Mutations in a minibinder against an archaeal haloacid dehalogenase

The target is a haloacid dehalogenase from Archaea, with the sequence: MLDKKEFAEMRKEIAARDEAREKIIALSRDIISLSKRVIYATLRRDLETARKKLAELKGLVAKLRKIDIPLDTNISSTAYQEYVEAAAILHFAEKGDLITRKALDVDAESYLLGMCDLTGELVRKAVDEAINQNFDAALRIKELVSLIYGEFLEFNLRNSELRKKSDQIKWNLQKIEDLVCDVKVKGRA

The starting design is a 66-residue minibinder: NDEDELMLPLVRIKIGYIREFLEEMRERSGNGGYDDFIELYEEELPLYQKAERKLEERIREREARQ

All structures and mutation effects described here come from computation, and none has been measured by experiment.

The first mutant changes Glu5 to Phe, Glu24 to Ser and Met25 to Phe in binder helix 1, and Tyr41 to Phe in helix 2; predicted binding is much weaker. Originally, binder Glu24 hydrogen bonds to target Tyr40, Met25 rests against the same ring, Tyr41 lies against target Arg44, and Glu5 only grazes target Lys186. The mutant cannot be placed reliably on the target, so no single mutation can be blamed. Only improvements are carried forward, and the starting design remains the running best.

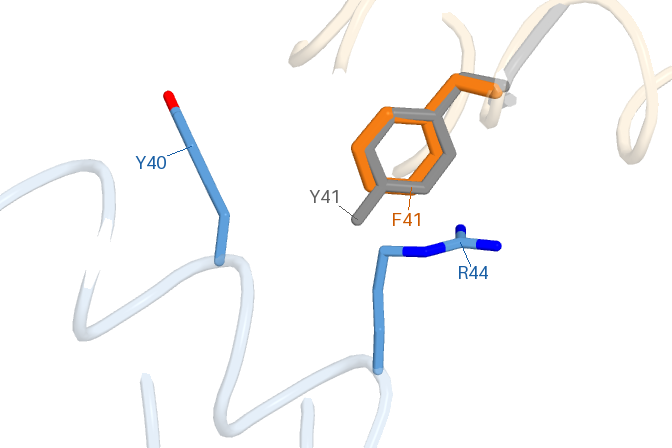
Binder Tyr41 to Phe, overlaid on the starting pose near target Tyr40 and Arg44, with the old side chain gray, the new one orange and target residues blue. Dashes in these pictures mark polar contacts in a single prediction; only those that persist from model to model count as bonds in the text.

Mutating Glu20 to Gln in helix 1 is predicted to be deleterious. A salt bridge with target Arg124 becomes a hydrogen bond. Since the two side chains are similar in size, the negative charge is probably what matters.

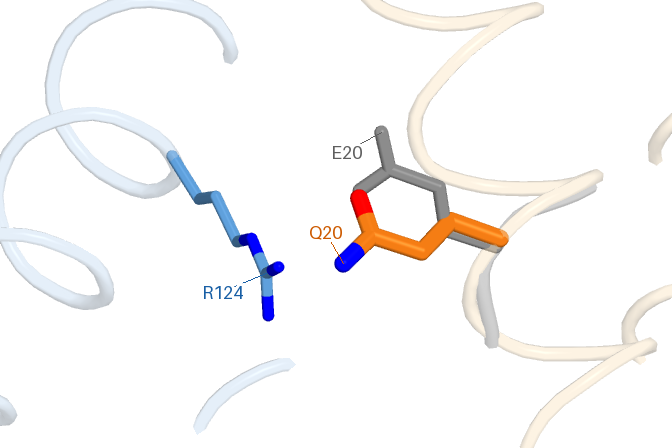
Binder Glu20 to Gln beside target Arg124.

With Met7 to Gln in helix 1, predicted affinity decreases sharply. Methionine lies against target Ile131 and Phe135, whereas glutamine hydrogen bonds to the backbone of target Ala130. That polar bond appears to be poor compensation for uncovering a hydrophobic patch.

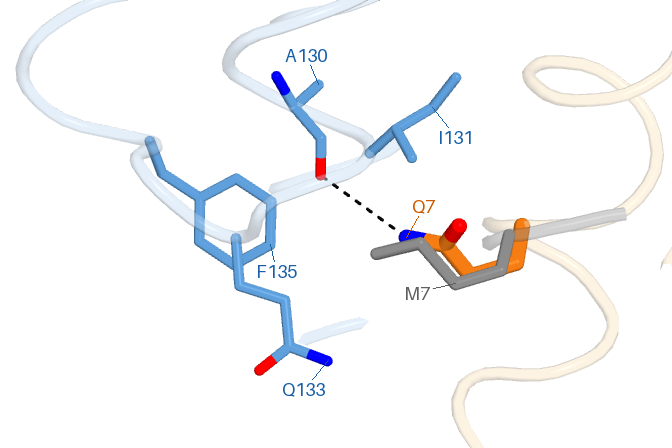
Binder Met7 to Gln near target Ala130, Ile131 and Phe135.

Combining Lys14 to Arg, Glu20 to Ile and Phe21 to Leu in helix 1 with Tyr41 to Phe is predicted to be strongly deleterious. In the running best, Lys14 pairs with target Asp128, Glu20 pairs with target Arg124, and Phe21 contacts target Tyr40 and Arg124. The mutant yields no trustworthy complex, though the earlier glutamine result suggests that losing the Glu20 charge contributes.

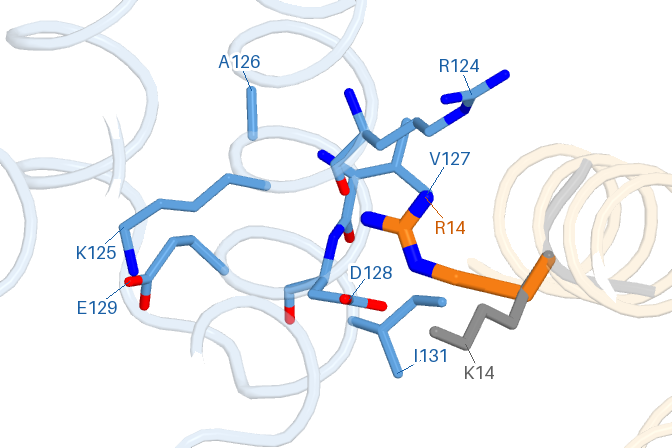
Binder Lys14 to Arg, overlaid on the starting pose near target Asp128 and Ile131.

Tyr17 to Phe, in helix 1, is predicted to be neutral and is not kept. Either ring sits against target Arg124 and Val127, so the hydroxyl seems dispensable.

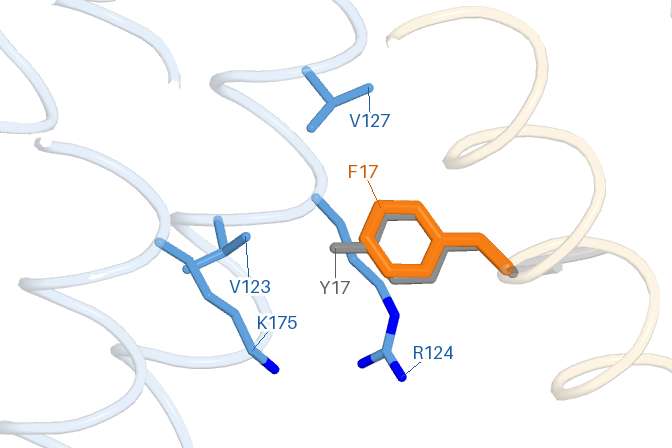
Binder Tyr17 to Phe beside target Arg124 and Val127.

Changing Glu3 to Gln, Leu6 to Glu and Leu10 to Phe in helix 1, plus Glu44 to Asn in helix 2, makes predicted binding much weaker. Beforehand, the leucines cover a largely hydrophobic surface including target Ile131, Phe135, Leu179 and Val183, while Glu3 bonds to target Gln133 and Glu44 to target Arg44. A charge or a bulky ring may fit that surface badly, but the mutant's placement is too uncertain to tell.

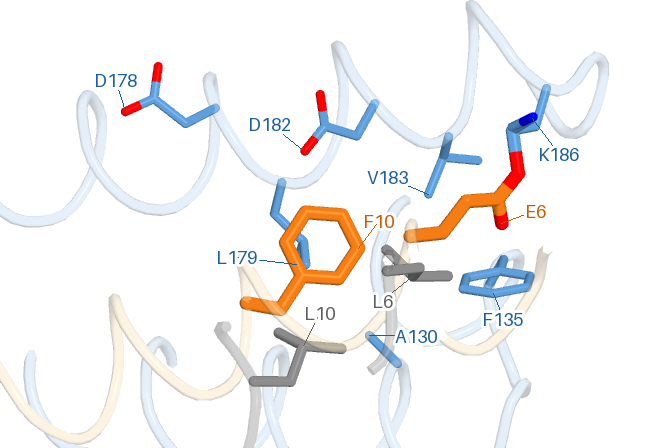
Binder Leu10 to Phe and Leu6 to Glu near target Phe135, Leu179, Asp182 and Val183.

The mutant with Glu3 to Lys and Phe21 to Asp in helix 1, and Phe37 to Asp and Glu44 to Asp in helix 2, is predicted to be beneficial. Where the phenylalanines lay against arginines, binder Asp21 now forms a salt bridge with target Arg124, and binder Asp37 with target Arg37 and Arg44. Both still touch target Tyr40. Binder Lys3 loses the hydrogen bond to target Gln133, and Asp44 has no stable partner. Matching the target's positive charge plausibly explains the gain, although no mutation is tested alone. All four enter the running best.

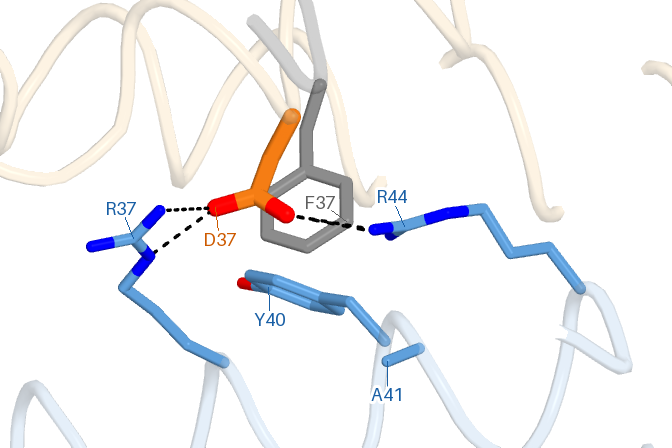
Binder Phe37 to Asp near target Arg37, Tyr40, Ala41 and Arg44.

With Gly33 to Val, in the loop between the binder's helices, predicted affinity increases. Both residues make a backbone hydrogen bond to target Arg37, so the direct contact does not explain the gain. Valine may restrict a flexible loop. Nearby, binder Tyr34 gains contact with target Lys36 but loses a hydrogen bond to target Ser33, and target Arg44 switches its salt bridge from binder Asp37 to Asp44. Val33 joins the running best.

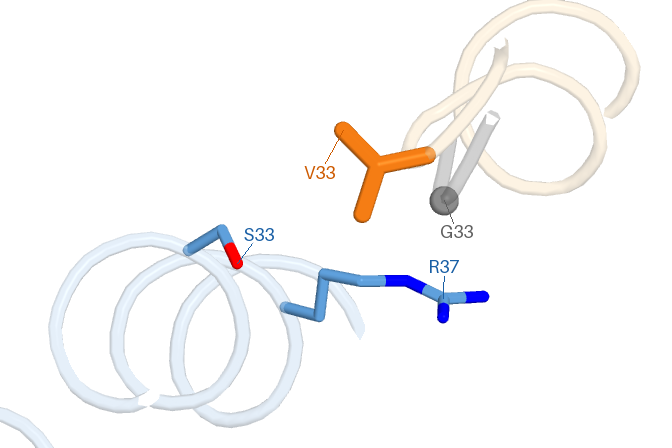
Binder Gly33 to Val beside target Ser33 and Arg37.

Together, Glu5 to Asp, Met7 to Ile and Val11 to Leu in helix 1 and Tyr41 to Pro in helix 2 are predicted to be strongly deleterious. Leu11 reaches target Ile131 more fully, but position 7 loses target Phe135 and position 41 loses target Arg44. Several loop contacts also disappear. Proline, which lacks a backbone amide hydrogen, may disturb helix 2.

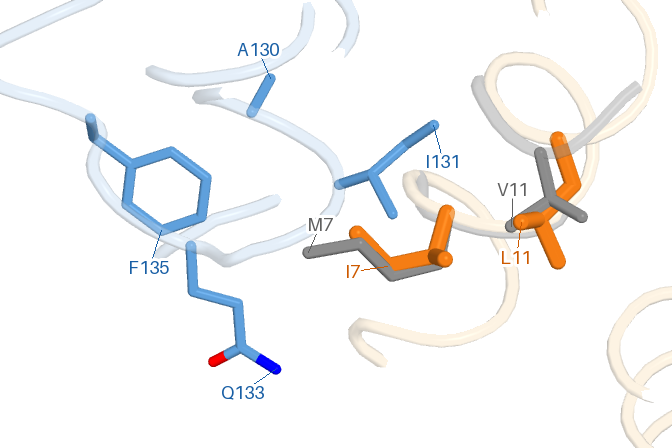
Binder Met7 to Ile and Val11 to Leu near target Ile131 and Phe135.

For Lys3 to Arg, Leu6 to Arg, Val11 to Asn and Asp44 to Glu, predicted affinity decreases greatly. Binder Arg6 keeps target Lys186 but gives up target Phe135, Asp182 and Val183, probably because a charged group suits this mostly nonpolar site poorly. The running best's hydrogen bond from Lys3 to target Gln133 and salt bridge from Asp44 to target Arg44 are lost too.

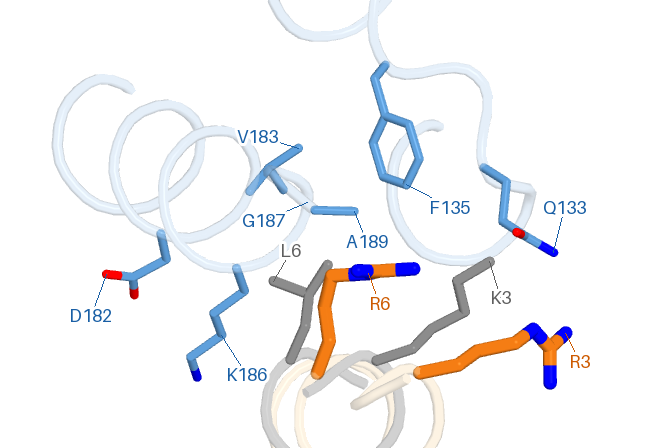
Binder Leu6 to Arg and Lys3 to Arg near target Gln133, Phe135 and Lys186.

Pro9 to Met, in helix 1, leaves predicted binding about the same and is not retained. Methionine adds a contact with target Asp182, while binder Leu10 loses one with target Leu179; the two changes may cancel.

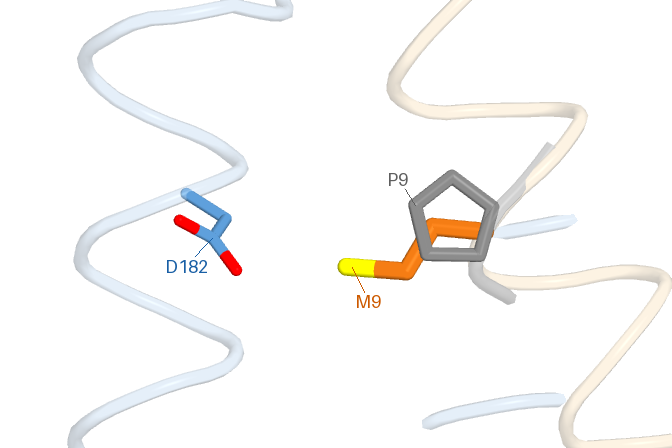
Binder Pro9 to Met beside target Asp182.

A mutant carrying Tyr17 to Phe, Asp21 to Asn, Tyr41 to Phe and Glu43 to Arg has weaker predicted binding. Both phenylalanines preserve their contacts, and position 43 in helix 2 makes no lasting contact either way. Asn21 replaces the salt bridge to target Arg124 with a hydrogen bond, echoing Glu20 to Gln and offering a likely but unisolated cause. Binder Asp44 also loses its pairing with target Arg44, which Asp37 takes over.

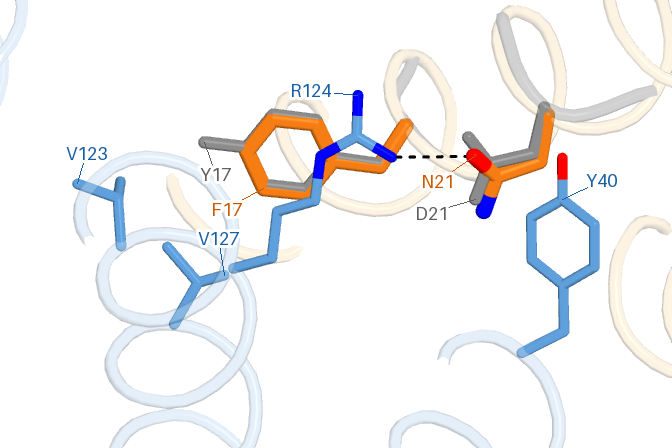
Binder Tyr17 to Phe and Asp21 to Asn near target Tyr40, Arg124 and Val127.

Shortening Glu24 to Asp is predicted to be neutral, and the running best is unchanged. Glutamate's salt bridge with target Lys36 gives way to a hydrogen bond with target Tyr40, apparently an even exchange.

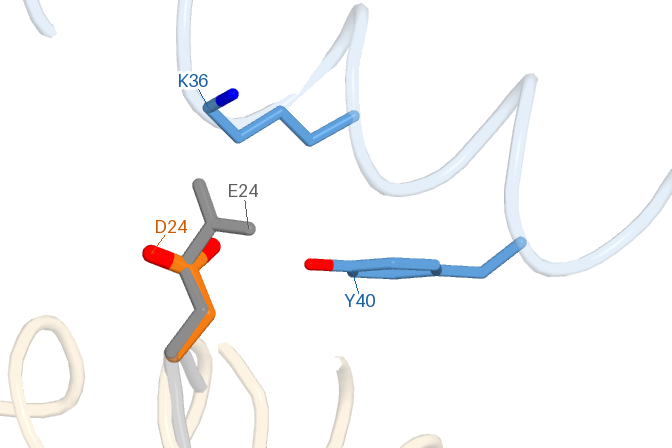
Binder Glu24 to Asp beside target Lys36 and Tyr40.

With Leu10 to Ile, predicted affinity decreases. Isoleucine retains target Ala130, Ile131 and Leu179 but no longer reaches target Val127, and binder Met7 slips off target Ile131. Both side chains are hydrophobic and of equal size, so branching closer to the backbone seems to spoil the fit.

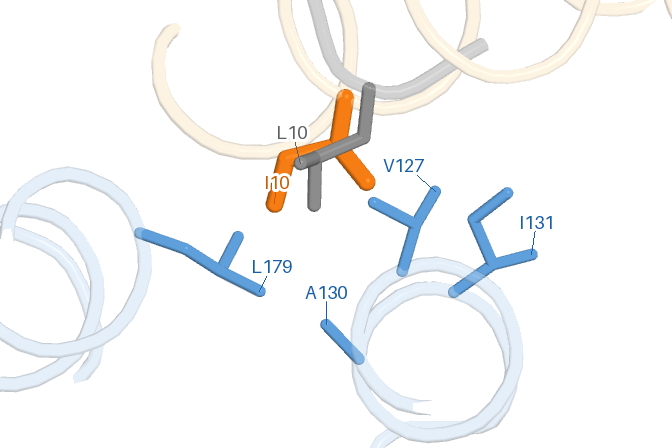
Binder Leu10 to Ile among target Val127, Ala130, Ile131 and Leu179.

The combination of Leu6 to Phe, Tyr17 to Leu, Glu24 to Tyr and, in the loop, Tyr34 to Phe is predicted to be deleterious. Positions 6 and 34 keep their partners. However, Leu17 loses target Val127, Tyr24 touches target Lys36 without a salt bridge, and binder Met7 loses target Phe135. Any of these could contribute.

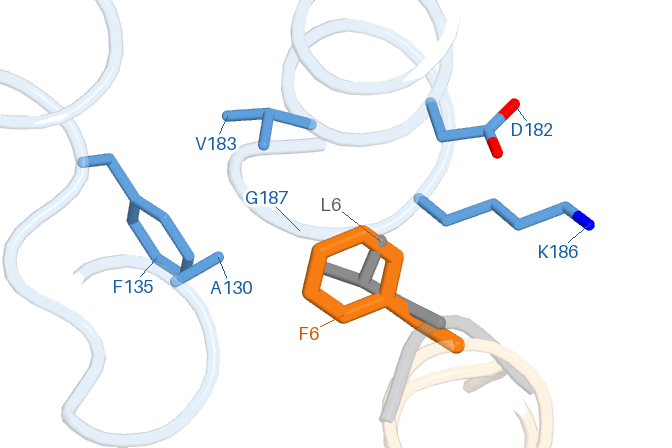
Binder Leu6 to Phe near target Phe135, Asp182, Val183 and Lys186.

Mutating Leu6 to Trp, Asp21 to Ile, Tyr41 to Gln and Asp44 to Asn gives far weaker predicted binding. Tryptophan, perhaps too large for the site, lies against target Gln133 and Phe135 and leaves target Asp182, Val183 and Lys186. Ile21 cannot form a salt bridge with target Arg124, and binder positions 41 and 44 both disengage from target Arg44. The losses thus span both helices.

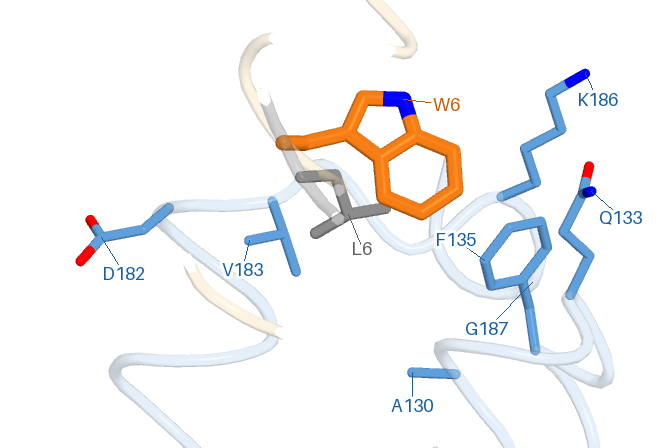
Binder Leu6 to Trp near target Gln133, Phe135 and Val183.

Asp2 to Glu, Tyr17 to Gln, Glu24 to Ile and Asp37 to Ser are jointly predicted to be strongly deleterious. Position 2, at the start of helix 1, loses target Lys186, and Gln17 loses target Val127, as Leu17 does. The salt bridges from binder positions 24 and 37 to target Lys36 and Arg37 vanish. Binder Asp36 pairs with target Arg37 instead, which is apparently not enough.

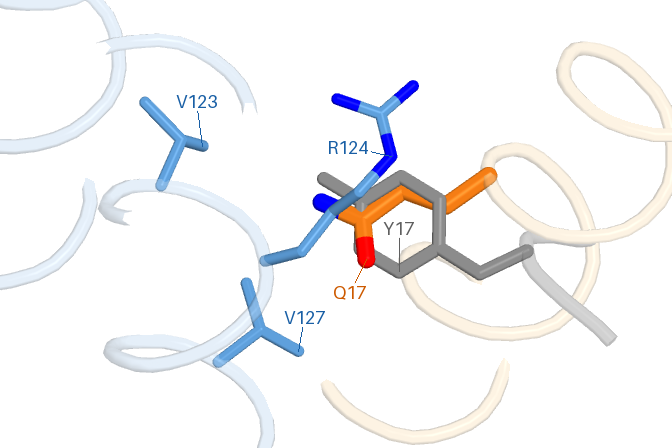
Binder Tyr17 to Gln beside target Val123, Arg124 and Val127.

With Met25 to Gln in helix 1, predicted affinity decreases steeply. Methionine rests on target Tyr40, while glutamine only brushes target Lys36. Binder Asp21 also leaves that tyrosine, and Val33 loses its backbone bond to target Arg37. The nonpolar contact may therefore hold this whole region in place.

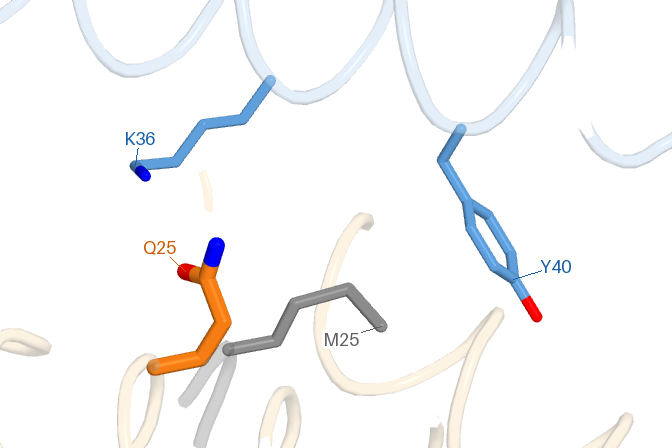
Binder Met25 to Gln beside target Lys36 and Tyr40.

The best design overall carries Glu3 to Lys, Phe21 to Asp, Gly33 to Val, Phe37 to Asp and Glu44 to Asp. Its interface is modelled with confidence, and its predicted binding is stronger than that of the starting design. Its sequence is: NDKDELMLPLVRIKIGYIREDLEEMRERSGNGVYDDDIELYEEDLPLYQKAERKLEERIREREARQ

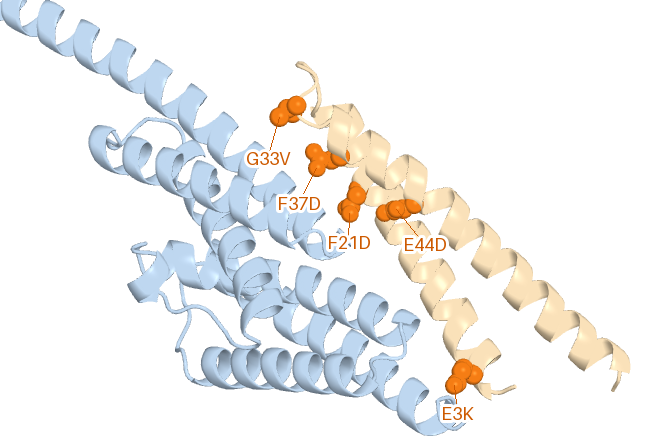
The final complex, with the target pale blue, the binder pale orange and the mutated side chains as orange spheres.

Against this target, the predictions favor well-fitted hydrophobic side chains combined with acidic ones. Binder Leu6, Met7 and Leu10 cover the patch around target Ile131, Phe135, Leu179 and Val183, and Met25 covers target Tyr40. Either tyrosine or phenylalanine at binder position 17 reaches target Val127. Acids are favored opposite the target's arginines: binder Glu20 and Asp21 at Arg124, and binder Asp37 and Asp44 at Arg37 and Arg44, although only Glu20 is tested alone. Position 24 accepts either acid, and valine is preferred to glycine at loop position 33. Binder Lys14, Tyr34 and Tyr41 also line the interface, but their individual contributions are unresolved.

The predictions most clearly disfavor polar glutamine in place of Met7 or Met25, followed by isoleucine at position 10 and loss of the charge at position 20. Charged or bulky residues at position 6 and proline in helix 2 also look unfavorable, though that evidence comes only from combined mutations.